The target was phosphoenolpyruvate guanylyltransferase from Rhodococcus opacus.

Target sequence: MSTATRSVAPRAHVLVAVKELHAAKTRLSGVFDTDDRTGLVLSMLRDTLAVVSDVATVVGVTVVTPDPAVARLARSVGAHVYADPAPVAAGDPADEGGTEHGLNAALAAAAEHVRRNESGVDVVALQADLPSLRGGEFGEALAAARTGGRSVVVDHHGTGTAALFSCDPEVPLDPRFGPGSAKRHLESGARPLDGHWPGLRTDVDTADDLDAAQALGVGPATRAALDALEHSAPSHCGNE

Starting minibinder sequence: MSKKERERKRKEKRLKRLRKSYKLLDKLIKELIKKQQKKGASPEDIKEMFSNYFKLLKALEKKMRKLEEELA

Modelled complex:
């Protein structure tokens, strides 16, 4: 028997935070009405969850959410649901965006909960709106993060965080999501990962982001939602 | 190519895309429903759990029917 043994494959648990649907993706409100926006958000979430659930080294996926429709969708694809165990005080003077403070706290709590129940697991906080995510990209990013500590994948704008990894059981995830989060994660000591992962980096917040994701290719629920919306510009002049 | 021929080709291309999207989503949903039924999910649980998917399939069917009528 060869003494060259395989390294123990990393085992990761992915956490995805999703706020209430009525507050989601407000920057798309100029393009889609509320019902269409909700359907698109749920479709992007479904496609994101399906991809990470199929990655061989991912042993679990948890959706952190207060929204019952999001929770039902998470369960439909076999994900766990983590409800915030404590209300977040609104109007914290140090946090002008109380919703973001609450979701970061809930993500941190969910990560600690997972680690108490799954010895030695890596934890990943991942954006919910990655309709172009490929499993190979996520697997490569996780392998790169496995060198230890906390790591970050910066989004395609360079200002946000597509994924935050903690691949050391003694290092808390310490999520700091929200506008400008890339800088906050880097300043907190997370190491930037530099792989070429366009699907992982293209989180969708605006119509331009949605166009970029469509150019990359989107998962089946997102494709179906876009097809149902007839996402093409109407013309008053008609075509010749 | 005439305006009517270009419009017809555009509709045919769109209908083909809609049919592909419907087929893929329908297959995936059926697989997920089977999993939930094996776990003991009731018909009411299935209805609630998959409501977004059913709404989406229905929307696709409606658009496909409209295009089929226009191409008839």
């Amino acid at each position: 028997m060869s003494t060259a043994t395989r390294s123990v494959a990393p085992r990761a648990h992915v956490l995805v935070a999703v706020k209430e649907l009525h507050a989601a993706k407000t920057r798309l409100s100029g393009v889609f009405d509320t019902d269409d926006r909700t359907g698109l958000v749920l479709s992007m979430l479904r496609d994101t969850l399906a991809v990470v659930s199929d990655v061989a080294t991912v042993v679990g996926v948890t959706v952190v959410t207060p929204d019952p429709a999001v929770a039902r969708l998470a369960r439909s694809v076999g994900a766990h649901v983590y409800a915030d165990p404590a209300p977040v005080a609104a109007g914290d003077p140090a946090d002008e965006g109380g919703t973001e403070h609450g979701l970061n706290a809930a993500l941190a709590a969910a990560a600690e909960h997972v680690r108490r129940n799954e010895s030695g697991v890596d934890v990943v906080a991942l954006q919910a709106d990655l309709p172009s995510l490929r499993g190979g990209e996520f697997g490569e990013a996780l392998a790169a993060a496995r060198t230890g500590g906390r790591s970050v994948v910066v989004d395609h704008h360079g200002t946000g965080t597509a994924a935050l990894f903690s691949c050391d059981p003694e290092v808390p995830l310490d999520p700091r999501f929200g506008p400008g989060s890339a800088k906050r994660h880097l300043e907190s000591g997370a190491r930037p990962l530099d792989g070429h992962w366009p699907g992982l980096r293209t989180d969708v917040d605006t119509a331009d982001d949605l166009d970029a994701a469509q150019a990359l290719g989107v998962g089946p629920a997102t494709r179906a939602a876009l097809d149902a919306l007839e996402h093409s510009a109407p013309s008053h002049c008609g075509n010749e | 190519m005439s305006k009517k021929e270009r419009e017809r080709k555009r509709k045919e291309k769109r209908l083909k895309r809609l049919r592909k999207s419907y087929k893929l989503l329908d297959k995936l949903i059926k697989e997920l429903i089977k999993k939930q039924q094996k776990k003991g999910a009731s018909p009411e649980d299935i209805k609630e759990m998959f409501s977004n998917y059913f709404k989406l399939l229905k929307a696709l069917e409606k658009k496909m029917r409209k295009l089929e009528e226009e191409l008839a």

All structures and binding effects described here were predicted by computation, and none was measured.

## Round 1: Leu28Tyr and Leu56Thr

Given Leu28Tyr and Leu56Thr, the binder was predicted to bind far worse than the starting design. On its first helix, Tyr28 kept the leucine's contact with target Pro220 and added packing and a hydrogen bond with target Arg46. On its second helix, Leu56 had rested against target Ala224 and Ala225, whereas Thr56 reached only Ala224. A small, polar threonine may have covered these alanines poorly, although the two substitutions could not be judged separately. Neither was kept.

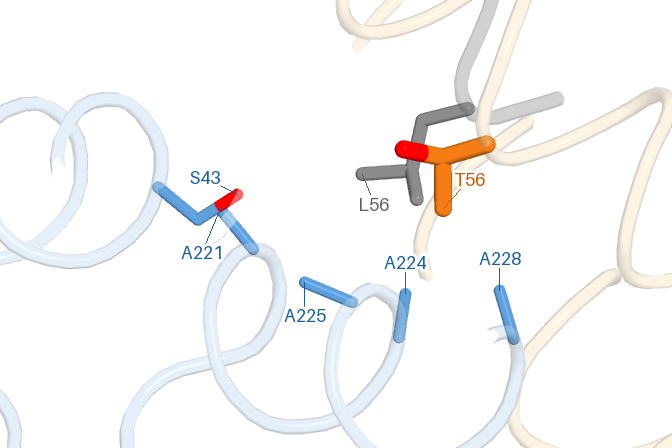
Leu56Thr near target Ala224 and Ala225, with the old side chain in gray, the new one in orange and target residues in blue. Here and below, any dashes link polar atoms that lie close in one sampled model; the text follows the consensus of the predictions, so the two can differ.

## Round 2: Leu60Tyr

Carrying Leu60Tyr, the binder formed a far weaker predicted interaction than the starting design. Leu60, on the second helix, had fitted against target Ala224, Asp227 and Ala228. The variant could not be placed reliably on the target, so crowding by the larger ring was only a possible explanation. Leucine stayed.

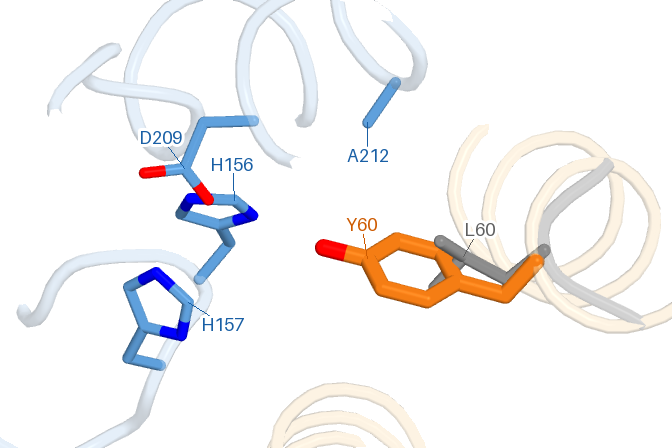
Leu60Tyr, with the old binder overlaid on the new pose, near target His156, His157, Asp209 and Ala212.

## Round 3: Met49Glu

With Met49Glu, predicted affinity fell below that of the starting design. Met49, on the second helix, had lain against target Ser76, while glutamate instead formed a salt bridge with target Arg75. Binder Leu32 also lost contact with target Val77. The new charge pair apparently did not repay the lost packing, and methionine was retained.

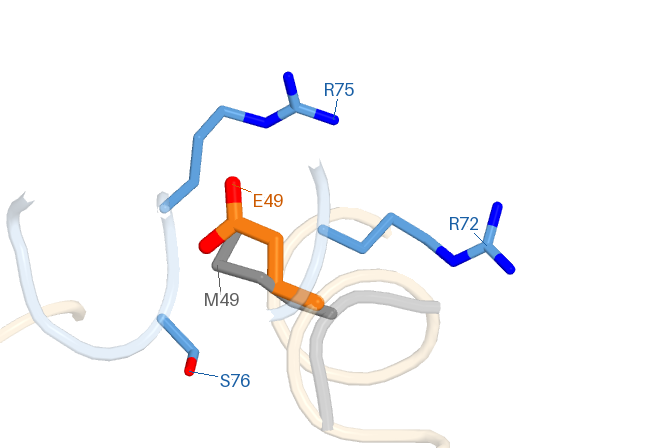
Met49Glu beside target Arg72, Arg75 and Ser76.

## Round 4: Asn52Ile

The modeled complex suggested that Asn52Ile left binding about where it had started. Asn52, on the second helix, had touched target Leu42, and isoleucine reached target Gly39 as well. Gains and losses of packing elsewhere may have evened out the effect. The substitution was not adopted.

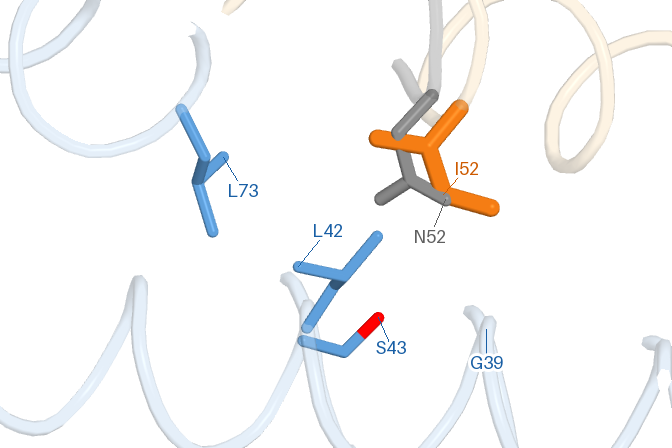
Asn52Ile with target Gly39, Leu42, Ser43 and Leu73.

## Round 5: Phe50Arg

Once given Phe50Arg, the binder was expected to bind far worse than the starting design. Phe50, on the second helix, had pressed against target Ser76, and no dependable bound arrangement emerged with arginine. Exchanging an aromatic ring for a flexible, charged chain plausibly removed packing that held the binder in place. Phenylalanine remained.

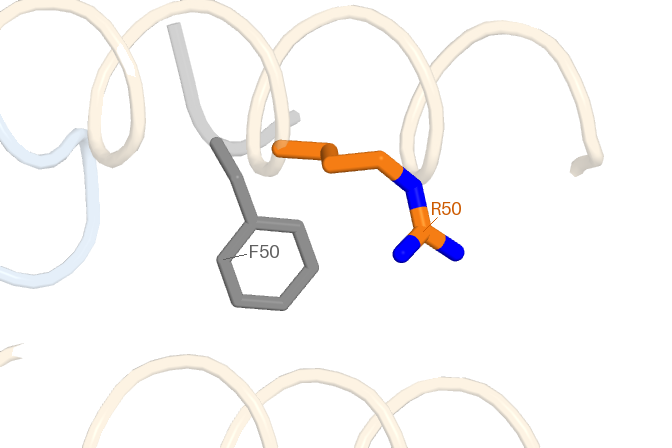
Phe50Arg, with the old binder overlaid on the new pose and no target residue close enough to draw.

## Round 6: Ala59Met

Bearing Ala59Met, the binder made a modeled interaction that was probably weaker than that of the starting design. Ala59, on the second helix, had only grazed target Ala228, whereas methionine lay against both Ala228 and Leu229. However, the hydrogen bond from binder Tyr53 to target Ser76 disappeared, as did packing between binder Lys63 and target Glu230. These mixed changes gave no clear explanation, and the variant was set aside.

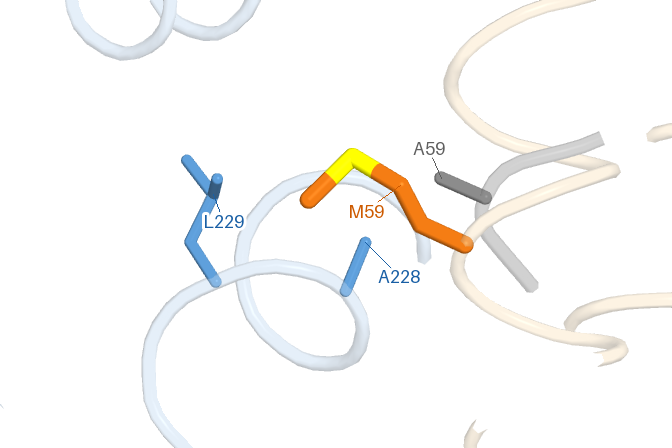
Ala59Met beside target Ala228 and Leu229.

## Round 7: Leu56Ile

With Leu56Ile, predicted affinity improved greatly over the starting design. Isoleucine met the same target residues as leucine, Ala224 and Ala225. Binder Leu25 gained contact with target Ala224, while binder Tyr53 lost its hydrogen bond to target Ser76.

The contacts alone did not explain so large a gain. Isoleucine branches closer to the backbone than leucine and may have fitted the alanine surface more snugly. Threonine, tried in round 1, shares that branching but is smaller and polar. The Ile56 variant became the best design so far.

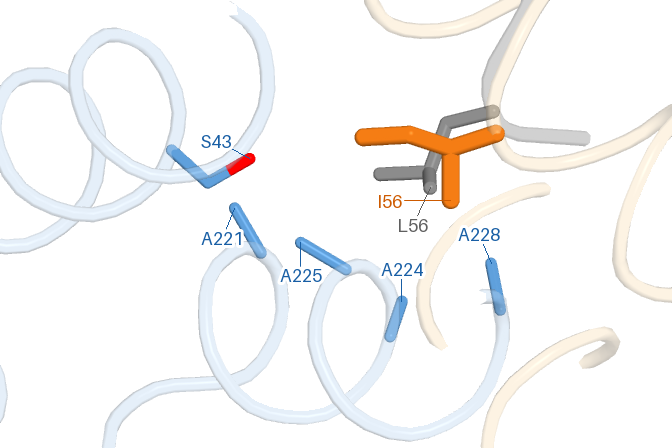
Leu56Ile among target Ser43, Ala221, Ala224, Ala225 and Ala228.

## Round 8: Glu31Arg

The modeled complex indicated that Glu31Arg made little difference to binding relative to the best design so far. Neither side chain at this first-helix position made lasting contact with the target, which probably explained why reversing the charge mattered so little. Glutamate was kept.

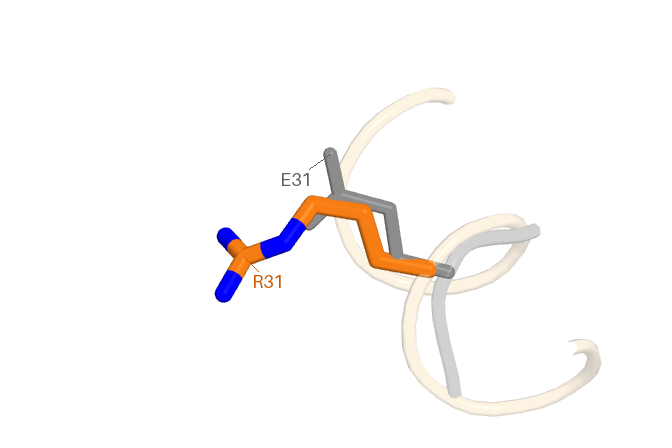
Glu31Arg, with no target residue near enough to be shown.

## Round 9: Leu24Asp and Ala59Ile

Given Leu24Asp and Ala59Ile together, the binder was predicted to bind slightly better than the best design so far. On the first helix, Leu24 had lacked a stable partner, whereas Asp24 formed a salt bridge with target Arg223. On the second, Ile59 settled against target Ala228, which alanine had scarcely reached. Either the charge pair or the added nonpolar contact could have supplied the small gain. Both substitutions were carried forward with Ile56.

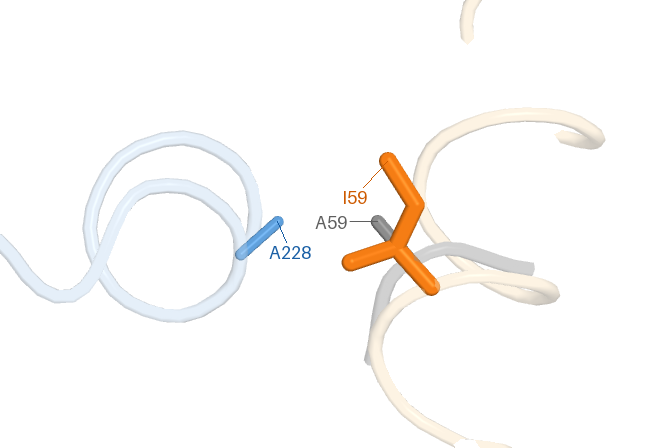
Ala59Ile next to target Ala228.

## Round 10: Glu31Arg

Carrying Glu31Arg on this new background, the binder formed a predicted interaction that roughly matched the best design so far. Position 31 again had no persistent target partner. The salt bridge between binder Asp24 and target Arg223 vanished without evident cost, suggesting that it contributed little. Arginine was again left out.

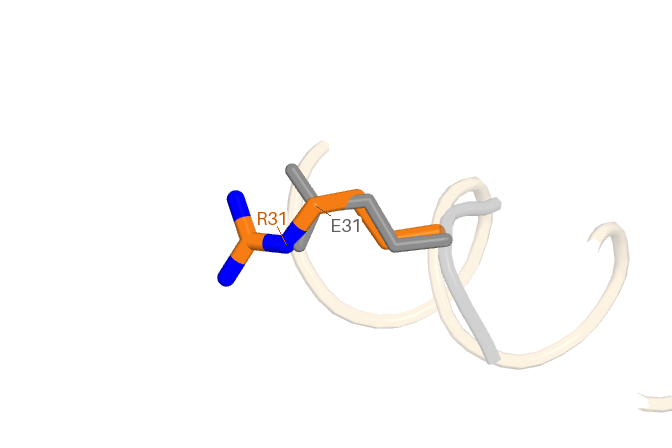
Glu31Arg, with no target residue within drawing distance.

## Round 11: Leu18Asn

With Leu18Asn, computed affinity stayed near that of the best design so far. Leu18, on the first helix, had leaned on target Asp227, which asparagine only brushed. Binder Lys63 exchanged its salt bridge with target Glu230 for a hydrogen bond to that residue's backbone. A leucine against a charged aspartate may have offered little to lose. The substitution was not carried forward.

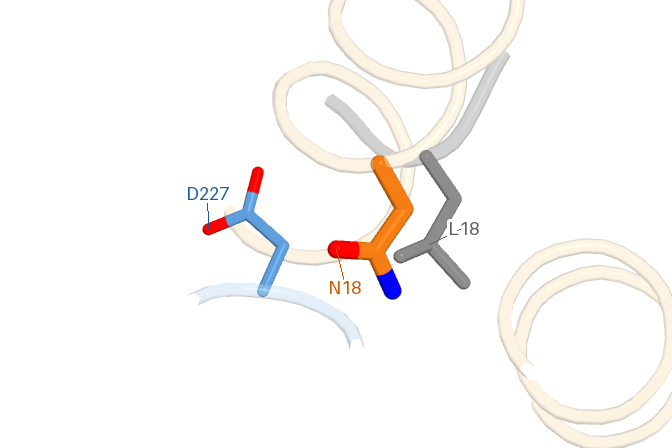
Leu18Asn beside target Asp227.

## Round 12: Tyr53Glu

The modeled complex suggested that Tyr53Glu tightened binding relative to the best design so far. Tyr53, on the second helix, had lain along target Arg46. Glutamate preserved that packing and added a salt bridge to the same arginine. Nearby, binder Phe50 gained contact with target Arg46, the backbone of binder Met49 accepted a hydrogen bond from it, and binder Asn52 hydrogen-bonded to the backbone of target Gly39.

The opposite charge probably helped seat the arginine among several partners. Unlike the glutamate of round 3, this one gained a charge pair without giving up the original contact. Glu53 was kept.

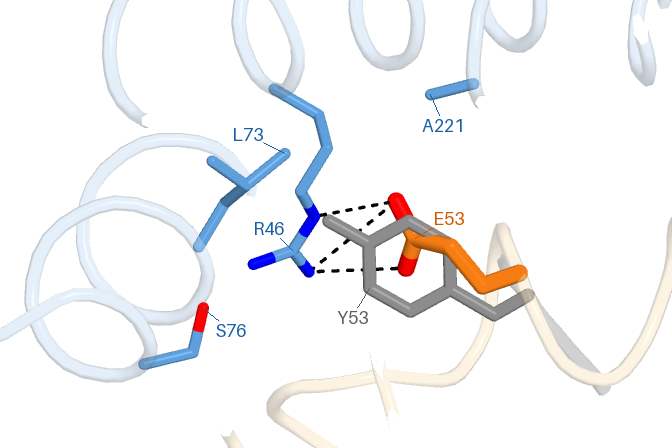
Tyr53Glu with target Arg46, Leu73, Ser76 and Ala221.

## Round 13: Leu28Phe

Given Leu28Phe, the binder was expected to bind about as well as the best design so far. Leu28, on the first helix, already touched target Arg46 and Pro220, and the ring's extra reach to target Ala50 brought no evident benefit. Leucine stayed. This tolerance of a ring hinted that Thr56 had caused the loss in round 1, although the hydroxyl of Tyr28 could not be excluded.

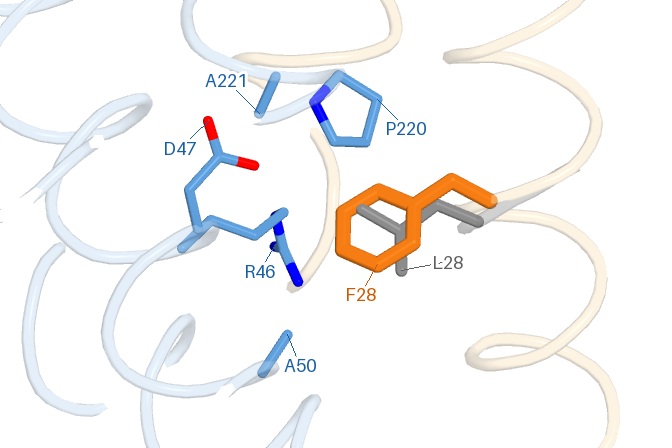
Leu28Phe near target Arg46, Ala50 and Pro220.

## Round 14: Ile59Leu and Arg65Ala

Bearing Ile59Leu and Arg65Ala, the binder made a predicted interaction comparable to that of the best design so far. Both positions lay on the second helix. Leucine preserved the contact with target Ala228, and position 65 had no consistent partner in either form, so the pair apparently changed little that mattered. Neither was adopted.

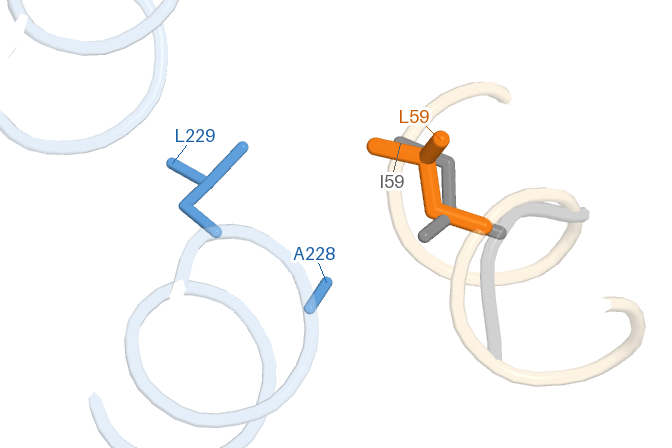
Ile59Leu beside target Ala228 and Leu229.

## The resulting design

The best design overall came from round 12. It carried Leu24Asp, Tyr53Glu, Leu56Ile and Ala59Ile, and was predicted to bind far better than the start, through a confidently modeled interface.

Final sequence: MSKKERERKRKEKRLKRLRKSYKDLDKLIKELIKKQQKKGASPEDIKEMFSNEFKILKILEKKMRKLEEELA

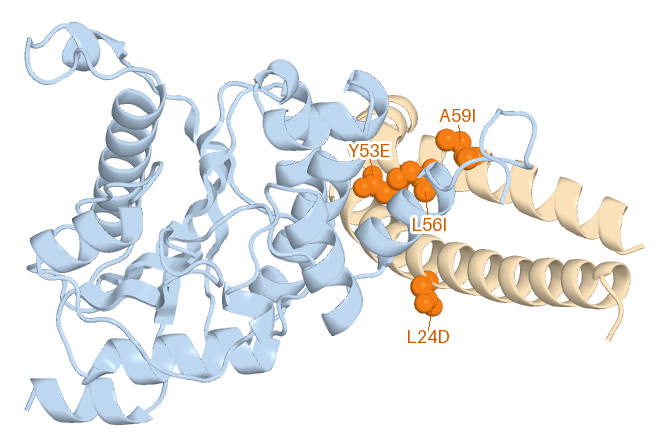
The whole final complex, with the target in pale blue, the binder in pale orange and side chains that differ from the start as orange spheres.

The predictions favored aliphatic side chains against the target helix bearing Ala224, Ala225 and Ala228. Isoleucine at binder position 56 was the clearest preference, with leucine at 60 and either isoleucine or leucine at 59. Around target Arg46 and Ser76, they favored glutamate at binder position 53, supported by Met49 and Phe50.

On the binder's first helix, Leu25, Leu28 and Leu32 supplied further packing, while Arg14, Arg17 and Ser21 offered charged or polar partners to the target's acidic Asp227 and Glu230. Binder positions 18, 31 and 52 tolerated the alternatives tried, and position 28 accepted phenylalanine.

The predictions argued against tyrosine at binder position 60, arginine at 50, glutamate at 49, the pairing of Tyr28 with Thr56, and probably methionine at 59. Overall, they favored a close nonpolar fit, with complementary charge added where it preserved existing packing.